Nanobody variants against an Acidobacteriota 2Fe-2S ferredoxin-type protein

The starting design was a nanobody that used both its CDR loops and its framework to sit against a 2Fe-2S ferredoxin-type domain-containing protein from Acidobacteriota. The structures were modelled, and every effect on binding was judged from those models rather than measured. Numbering runs sequentially along each chain, without an antibody scheme.

Target sequence: MAAPTTLFRPFTRLVKITILGKEFEVPENNPLLRCFQYLAPEAISYGRFCWNGECQSCRISFDLGDESASRAAISCKLMVQDGMRINGLTSEIRYGLRTLDLPKADE

Starting nanobody: EVQLAESGGGLVEPGGSLRLSCAASGRISKIITMGWGRQAPGKQRELVATILSKDMLYYVDSVKGRFTISRDNAKNTVYLQMNSLKPEDTAVYYCNALAIISSGRATTSWGQGTQVTVSS

Structure prediction before any mutation:
């Protein structure tokens, strides 16, 4: 068993998030950028992301439901929460998630 | 839609081995991720192994070193080799897949399950 299994933090359940109005199931107990990698493994893995908080390529905006304020965060440091609604993405994230058929921001 | 068919469950003595298989079929454009969960009586279903790509694998700690997930992309099939089985591994094992279907939508599907029993 020499596989690189340390990428994900431990999880046994998937949680529900929304990305630009579309729902997805992603691993619990992981940074949001890792959850994006779960949804698009190759594209996110080869994207220009530092994974250490030093660049802003993984920046997103999100809220936690009705009446919650929208907040900006770097997804490589933001732990996922059930019910997260991601409403803004950088060009790098949007391109990495291109296979998910997400709505365009201006449409 | 995506249909998942599990096989390979059964009754085995402690220390024994089983190999589970799961084939995906349906209106599939691409399989992104496949994996295995299990549900023991009276417990919640837990994911135990996931394969996302050639080099991205995930296992829960309780099965590391004993279970090996693998995938045949040509057949849209995922396997779980279970060695050194313990009574605690007794559960219904469910295949899971995240796929892009022909319409372009990403969808998560679960199979109907196969029983694994490790008898004392």
């Amino acid at each position: 068993m020499a596989a690189p299994t340390t990428l994900f933090r431990p999880f046994t359940r998937l949680v529900k998030i929304t990305i630009l109005g579309k729902e997805f199931e992603v691993p619990e107990n992981n940074p949001l950028l890792r959850c994006f990698q779960y949804l698009a493994p190759e594209a996110i893995s080869y994207g220009r992301f530092c994974w250490n908080g030093e660049c802003q390529s993984c920046r997103i905006s999100f809220d936690l439901g009705d009446e919650s304020a929208s907040r900006a965060a770097i997804s490589c440091k933001l732990m996922v929460q059930d019910g997260m609604r991601i409403n803004g993405l950088t060009s790098e994230i949007r391109y990495g998630l291109r296979t998910l058929d997400l709505p365009k921001a201006d449409e | 839609e995506v249909q998942l068919a599990e096989s390979g469950g059964g009754l085995v003595e402690p220390g024994g081995s089983l190999r589970l298989s799961c084939a995906a079929s349906g209106r599939i454009s691409k399989i992104i991720t496949m994996g295995w969960g299990r549900q023991a009586p009276g417990k919640q279903r837990e994911l135990v192994a996931t394969i996302l790509s050639k080099d991205m694998l995930y296992y829960v700690d309780s099965v590391k070193g004993r279970f090996t997930i693998s995938r045949d992309n040509a057949k849209n099939t995922v396997y779980l080799q279970m060695n050194s089985l313990k009574p605690e591994d007794t559960a219904v094992y469910y295949c899971n897949a995240l796929a892009i279907i022909s319409s372009g939508r990403a969808t998560t599907s679960w199979g109907q399950g196969t029983q694994v029993t490790v008898s004392s």

The binder's framework residues Glu46 and Leu47, with Tyr58 of CDR2, lay along the target's N-terminal segment, from Phe8 to Leu14. Other residues from all three CDRs gathered around target Gln37 to Pro41, a largely helical stretch.

L52Y/D55K changed CDR2, where Leu52 rested against target Phe8, Tyr38 and Pro41, and Asp55 grazed target Pro4. Predicted affinity decreased sharply, and no reliable pose emerged. Tyrosine may have been too bulky, although the charge reversal could also have contributed.

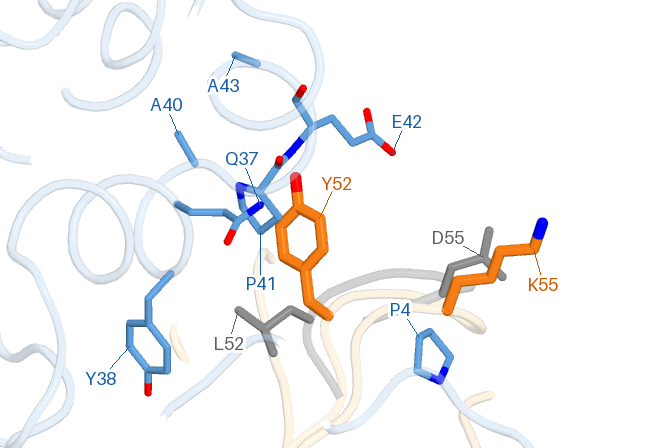
L52Y/D55K overlaid on the earlier pose near target Pro4, Tyr38 and Pro41, with old side chains gray, new ones orange and target residues blue. Dashes in these pictures mark polar contacts in a single prediction; the text goes by what most predictions agree on, which may be fewer bonds.

D55E/A106M lengthened Asp55, at the edge of target Pro4, and Ala106 of CDR3, which brushed target Phe24 and Leu100. The pair was predicted to impair binding severely. The model could not place this variant with confidence, so crowding by methionine was only a guess.

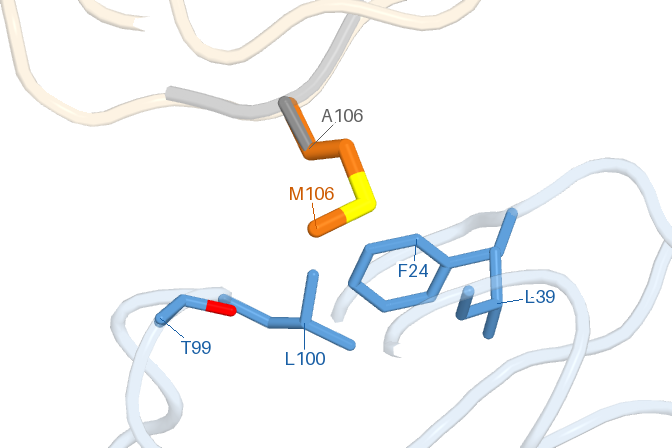
A106M overlaid on the earlier pose near target Phe24, Leu39 and Leu100.

In T50F/G104K, the CDR2 residue Thr50 had been just within reach of target Phe11 and Tyr38, and Gly104 of CDR3 had skimmed target Thr99 and Asp101. This was a poorer predicted binder. Phe50 met target Phe8, Phe11 and Tyr38, Lys104 met Asp101, and binder Thr108 reached Glu25, but binder Tyr58 lost Pro10. The added bulk may have disturbed the existing fit.

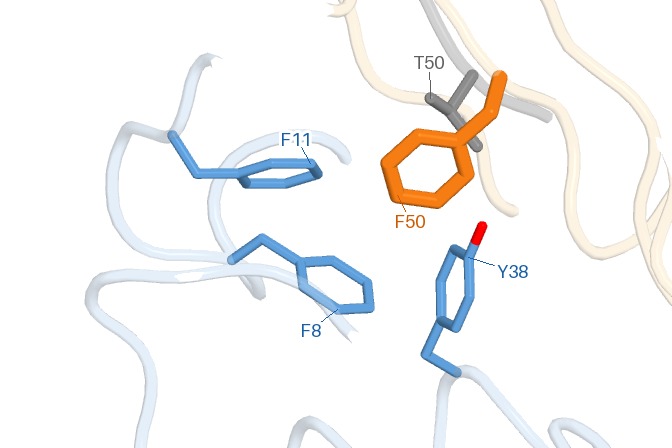
T50F with target Phe8, Phe11 and Tyr38.

I32N/L98F replaced Ile32 of CDR1, which leaned on target Pro41, and Leu98 of CDR3, which leaned on target Leu39. Predicted affinity increased, and the variant became the current lead. Asn32 hydrogen-bonded to the backbone of target Leu39, Phe98 spanned target Phe24, Leu39 and Leu100, and binder Thr50 settled against Tyr38. An amide suits an exposed backbone group and a phenyl ring suits a hydrophobic patch, so either or both may have helped.

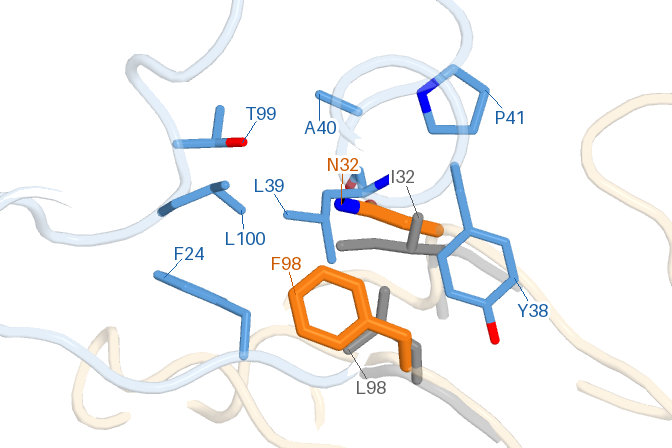
I32N/L98F with target Phe24, Leu39, Pro41 and Leu100.

L52F altered only Leu52, which in the current lead touched target Phe8, Gln37 and Pro41. The replacement was predicted to impair binding. The ring contacted target Phe8, Tyr38 and Pro41, while binder Thr50 lost Tyr38. Leucine's smaller, branched shape probably fitted this space better.

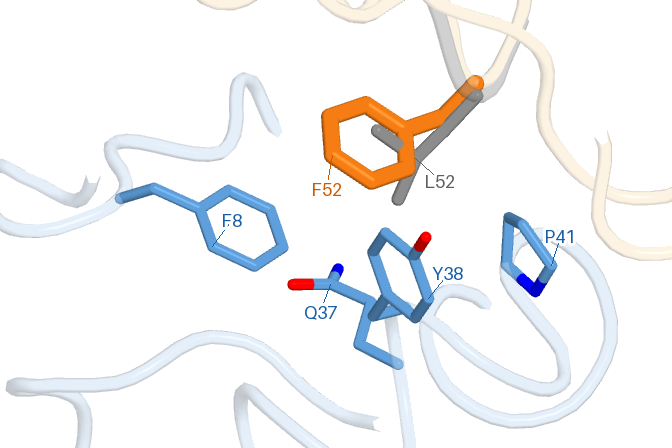
L52F with target Phe8, Gln37, Tyr38 and Pro41.

N32I/L57I exchanged Asn32, hydrogen-bonded to the target's Leu39 backbone, and Leu57 of CDR2, which lightly touched target Thr5 and Thr6. The result was a much poorer predicted binder, with no dependable pose. Isoleucine's side chain cannot make that hydrogen bond, a plausible cause, though the second replacement could not be ruled out.

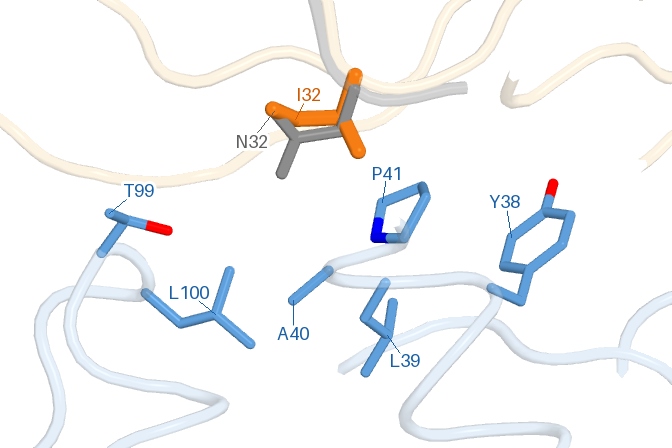
N32I overlaid on the earlier pose near target Tyr38, Leu39 and Pro41.

G104A/T108L involved two peripheral CDR3 residues, Gly104 near target Asp101 and Thr108 near target Leu14 and Glu25. Predicted affinity decreased steeply, and the placement became uncertain. Such faint contacts did not explain the loss, but the loop may have needed glycine's flexibility.

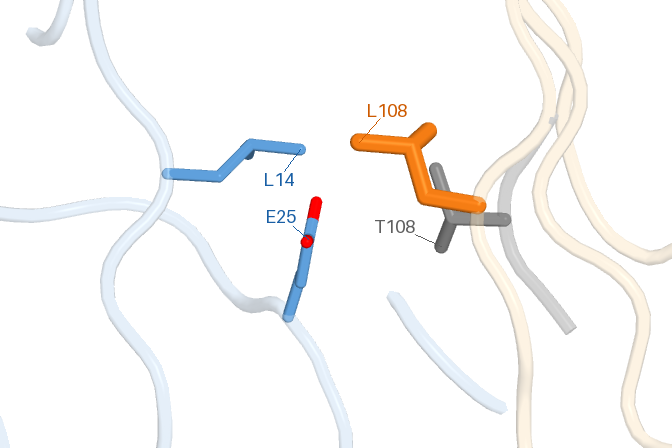
T108L overlaid on the earlier pose near target Leu14 and Glu25.

F98A/G104A put alanine in place of Phe98, which covered target Phe24, Leu39 and Leu100, and Gly104, which grazed target Asp101. Binding was predicted to be greatly impaired. The pose shifted, Ala98 touched target Tyr38 instead, and Ala104 had no lasting contact. Uncovering the hydrophobic patch was a likely cost, though not separable from the loss of glycine.

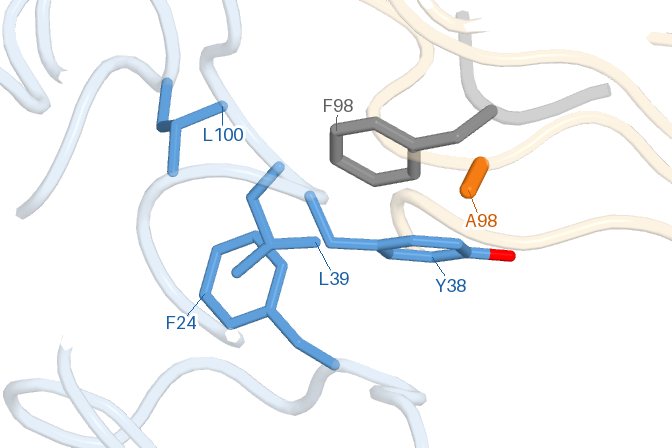
F98A with target Phe24, Tyr38, Leu39 and Leu100.

K54N/I100V changed Lys54 of CDR2, which had no stable partner, and Ile100 of CDR3, which rested on target Thr99. This was a better predicted binder and took over as the current lead. Asn54 lay against target Pro41 and Glu42 and hydrogen-bonded to Ser45, while Val100 only brushed Thr99. Binder Ser53 also gained a hydrogen bond to target Glu42, Met56 reached Phe8, and Ala106 reached Leu100. A short amide seemed well matched to this polar helix, although neither replacement was tried alone.

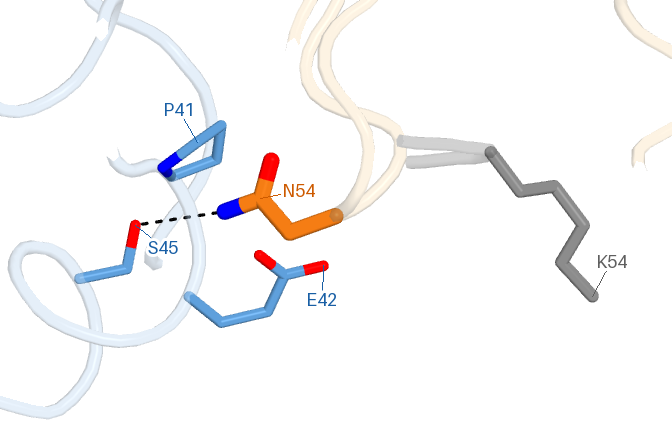
K54N with target Pro41, Glu42 and Ser45, the old binder overlaid on the new pose.

F98L/G104S replaced Phe98, still on target Phe24, Leu39 and Leu100, and Gly104, at the fringe of target Thr99 and Asp101. A large decrease in predicted affinity followed. Leu98 kept only target Leu39, and Ser104 skimmed target Lys22. Leucine appeared too small to span the patch, but the glycine replacement again clouded the cause.

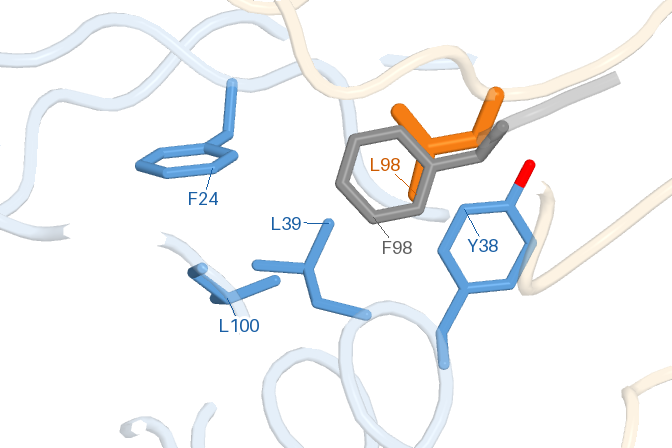
F98L with target Phe24, Tyr38, Leu39 and Leu100.

F98Y added just a hydroxyl to the ring lying on target Phe24, Leu39 and Leu100. It made a far poorer predicted binder. Tyr98 retained the same partners, and binder Gln44 even gained a hydrogen bond to target Arg13, so the contacts did not account for the result. Burying a polar group among hydrophobic side chains may have been costly.

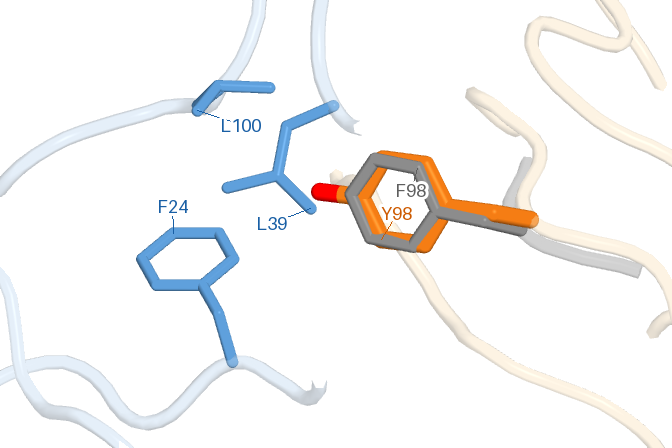
F98Y with target Phe24, Leu39 and Leu100.

In T33W/M56S, Thr33 of CDR1 had pressed on target Tyr38 and hydrogen-bonded to its backbone, while Met56 of CDR2 had lain on target Phe8 and Gln37. Predicted affinity decreased. Trp33 touched target Leu14 and Tyr38 without the hydrogen bond, Ser56 merely grazed target Leu7, and binder Leu52 lost Tyr38. Crowding by tryptophan or the loss of methionine's long hydrophobic reach could have been responsible.

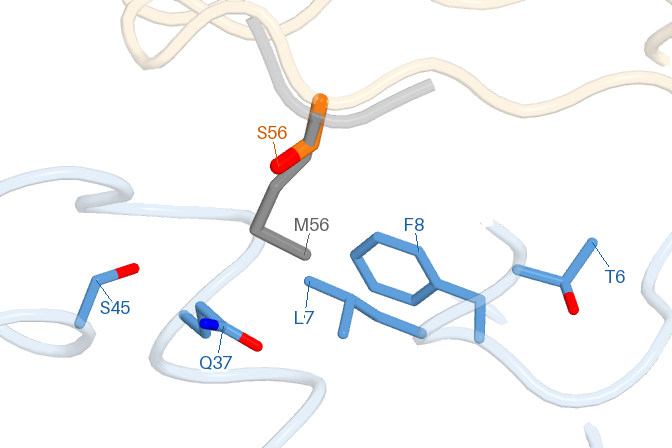
M56S with target Leu7, Phe8 and Gln37.

L52R replaced the leucine nestled among target Phe8, Gln37, Tyr38 and Pro41. It was predicted to impair binding heavily, and no convincing pose was found. A long, charged side chain was probably ill suited to this snug, mostly nonpolar site.

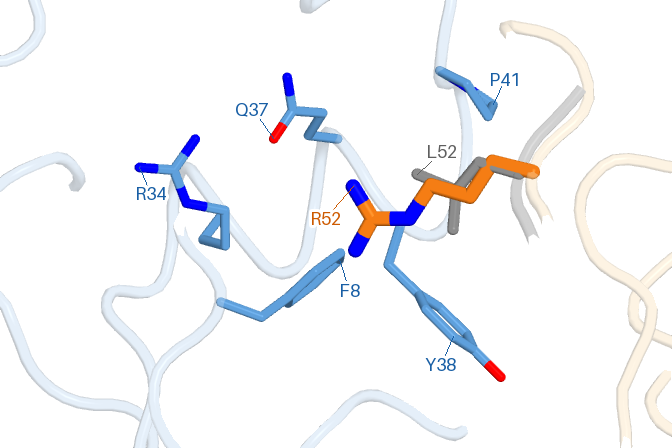
L52R overlaid on the earlier pose near target Phe8, Gln37, Tyr38 and Pro41.

T33A shortened Thr33, which contacted both target Tyr38 and, through a hydrogen bond, its backbone. The replacement was predicted to improve binding, making this variant the current lead. Ala33 stayed against target Tyr38 without the hydrogen bond, binder Thr108 gained Glu25, and binder Ala106 lost Leu100. The bond was evidently dispensable, and a smaller side chain may have let the surfaces settle together more easily.

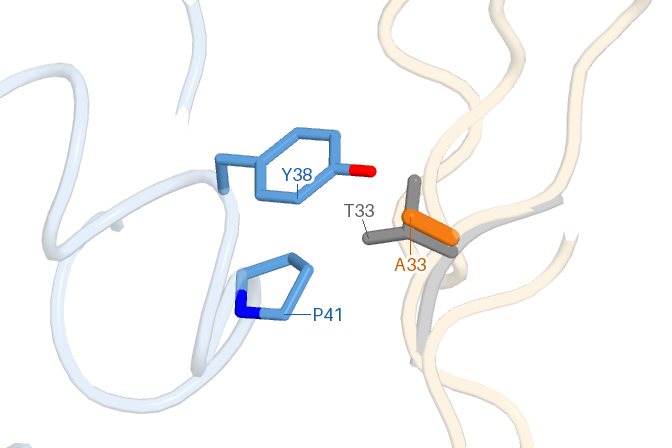
T33A with target Tyr38 and Pro41.

L52W/F98W enlarged Leu52, on target Phe8, Tyr38 and Pro41, and Phe98, on target Phe24, Leu39 and Leu100. Predicted affinity decreased greatly, leaving no trustworthy pose. Tryptophan probably overfilled one or both sites.

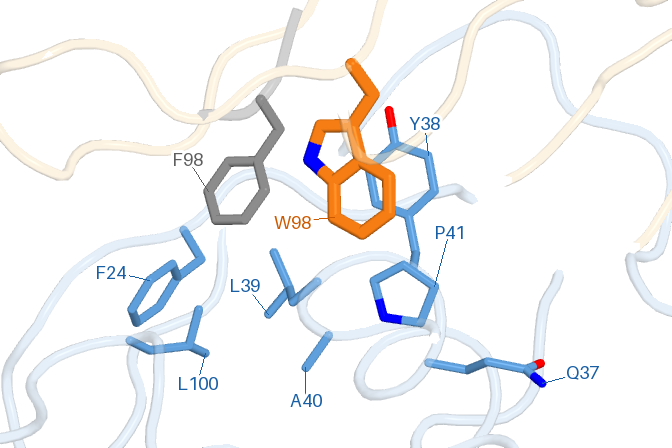
F98W with target Phe24, Leu39 and Leu100.

D55N removed the charge from Asp55, which had no persistent target contact in the current lead. Predicted affinity was essentially unchanged, and the replacement was not kept. Asn55 likewise stayed clear of the target, which probably explained why the charge mattered little.

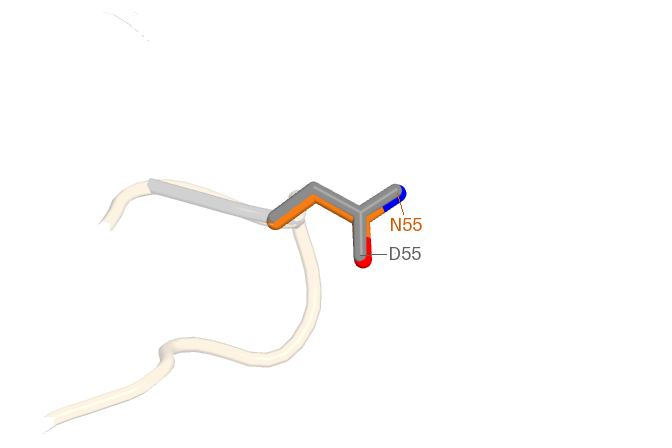
D55N, with no target residue close enough to be drawn.

The best design overall carried I32N/T33A/K54N/L98F/I100V. It was a far better predicted binder than the starting design, and its confidently modelled interface also included a salt bridge from binder Lys30 to target Glu42.

Final nanobody: EVQLAESGGGLVEPGGSLRLSCAASGRISKINAMGWGRQAPGKQRELVATILSNDMLYYVDSVKGRFTISRDNAKNTVYLQMNSLKPEDTAVYYCNAFAVISSGRATTSWGQGTQVTVSS

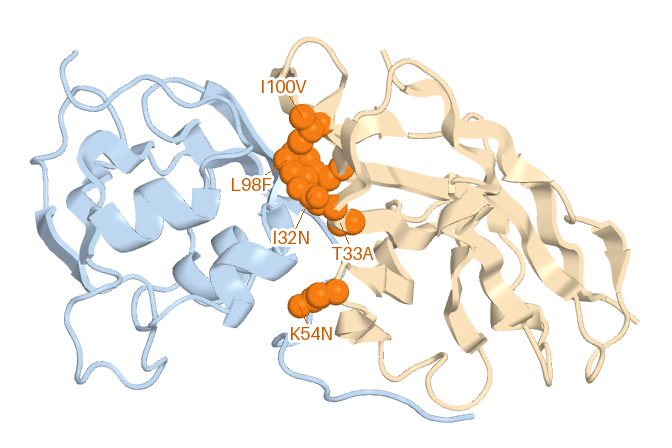
The final complex, with the target pale blue, the binder pale orange and side chains that differ from the start as orange spheres.

For this target, the predictions favored closely fitted hydrophobic side chains bordered by short polar ones. On the binder, that meant phenylalanine at 98 over target Phe24, Leu39 and Leu100, leucine at 52 among target Phe8, Tyr38 and Pro41, and a small alanine at 33 against target Tyr38. Asparagines at 32 and 54, each introduced alongside another replacement, supplied hydrogen bonds to the target's Leu39 backbone and Ser45, while binder Lys30 and Ser53 engaged target Glu42. Binder Glu46, Leu47, Met56 and Tyr58 held the target's N-terminal segment, with Leu47 and Tyr58 hydrogen-bonding to its backbone.

The predictions argued most directly against an aromatic or arginine at binder position 52 and a hydroxyl on the ring at 98. Every variant that replaced binder Gly104 or introduced tryptophan was also a poorer predicted binder, though none isolated those changes. Extra contacts alone did not ensure higher predicted affinity.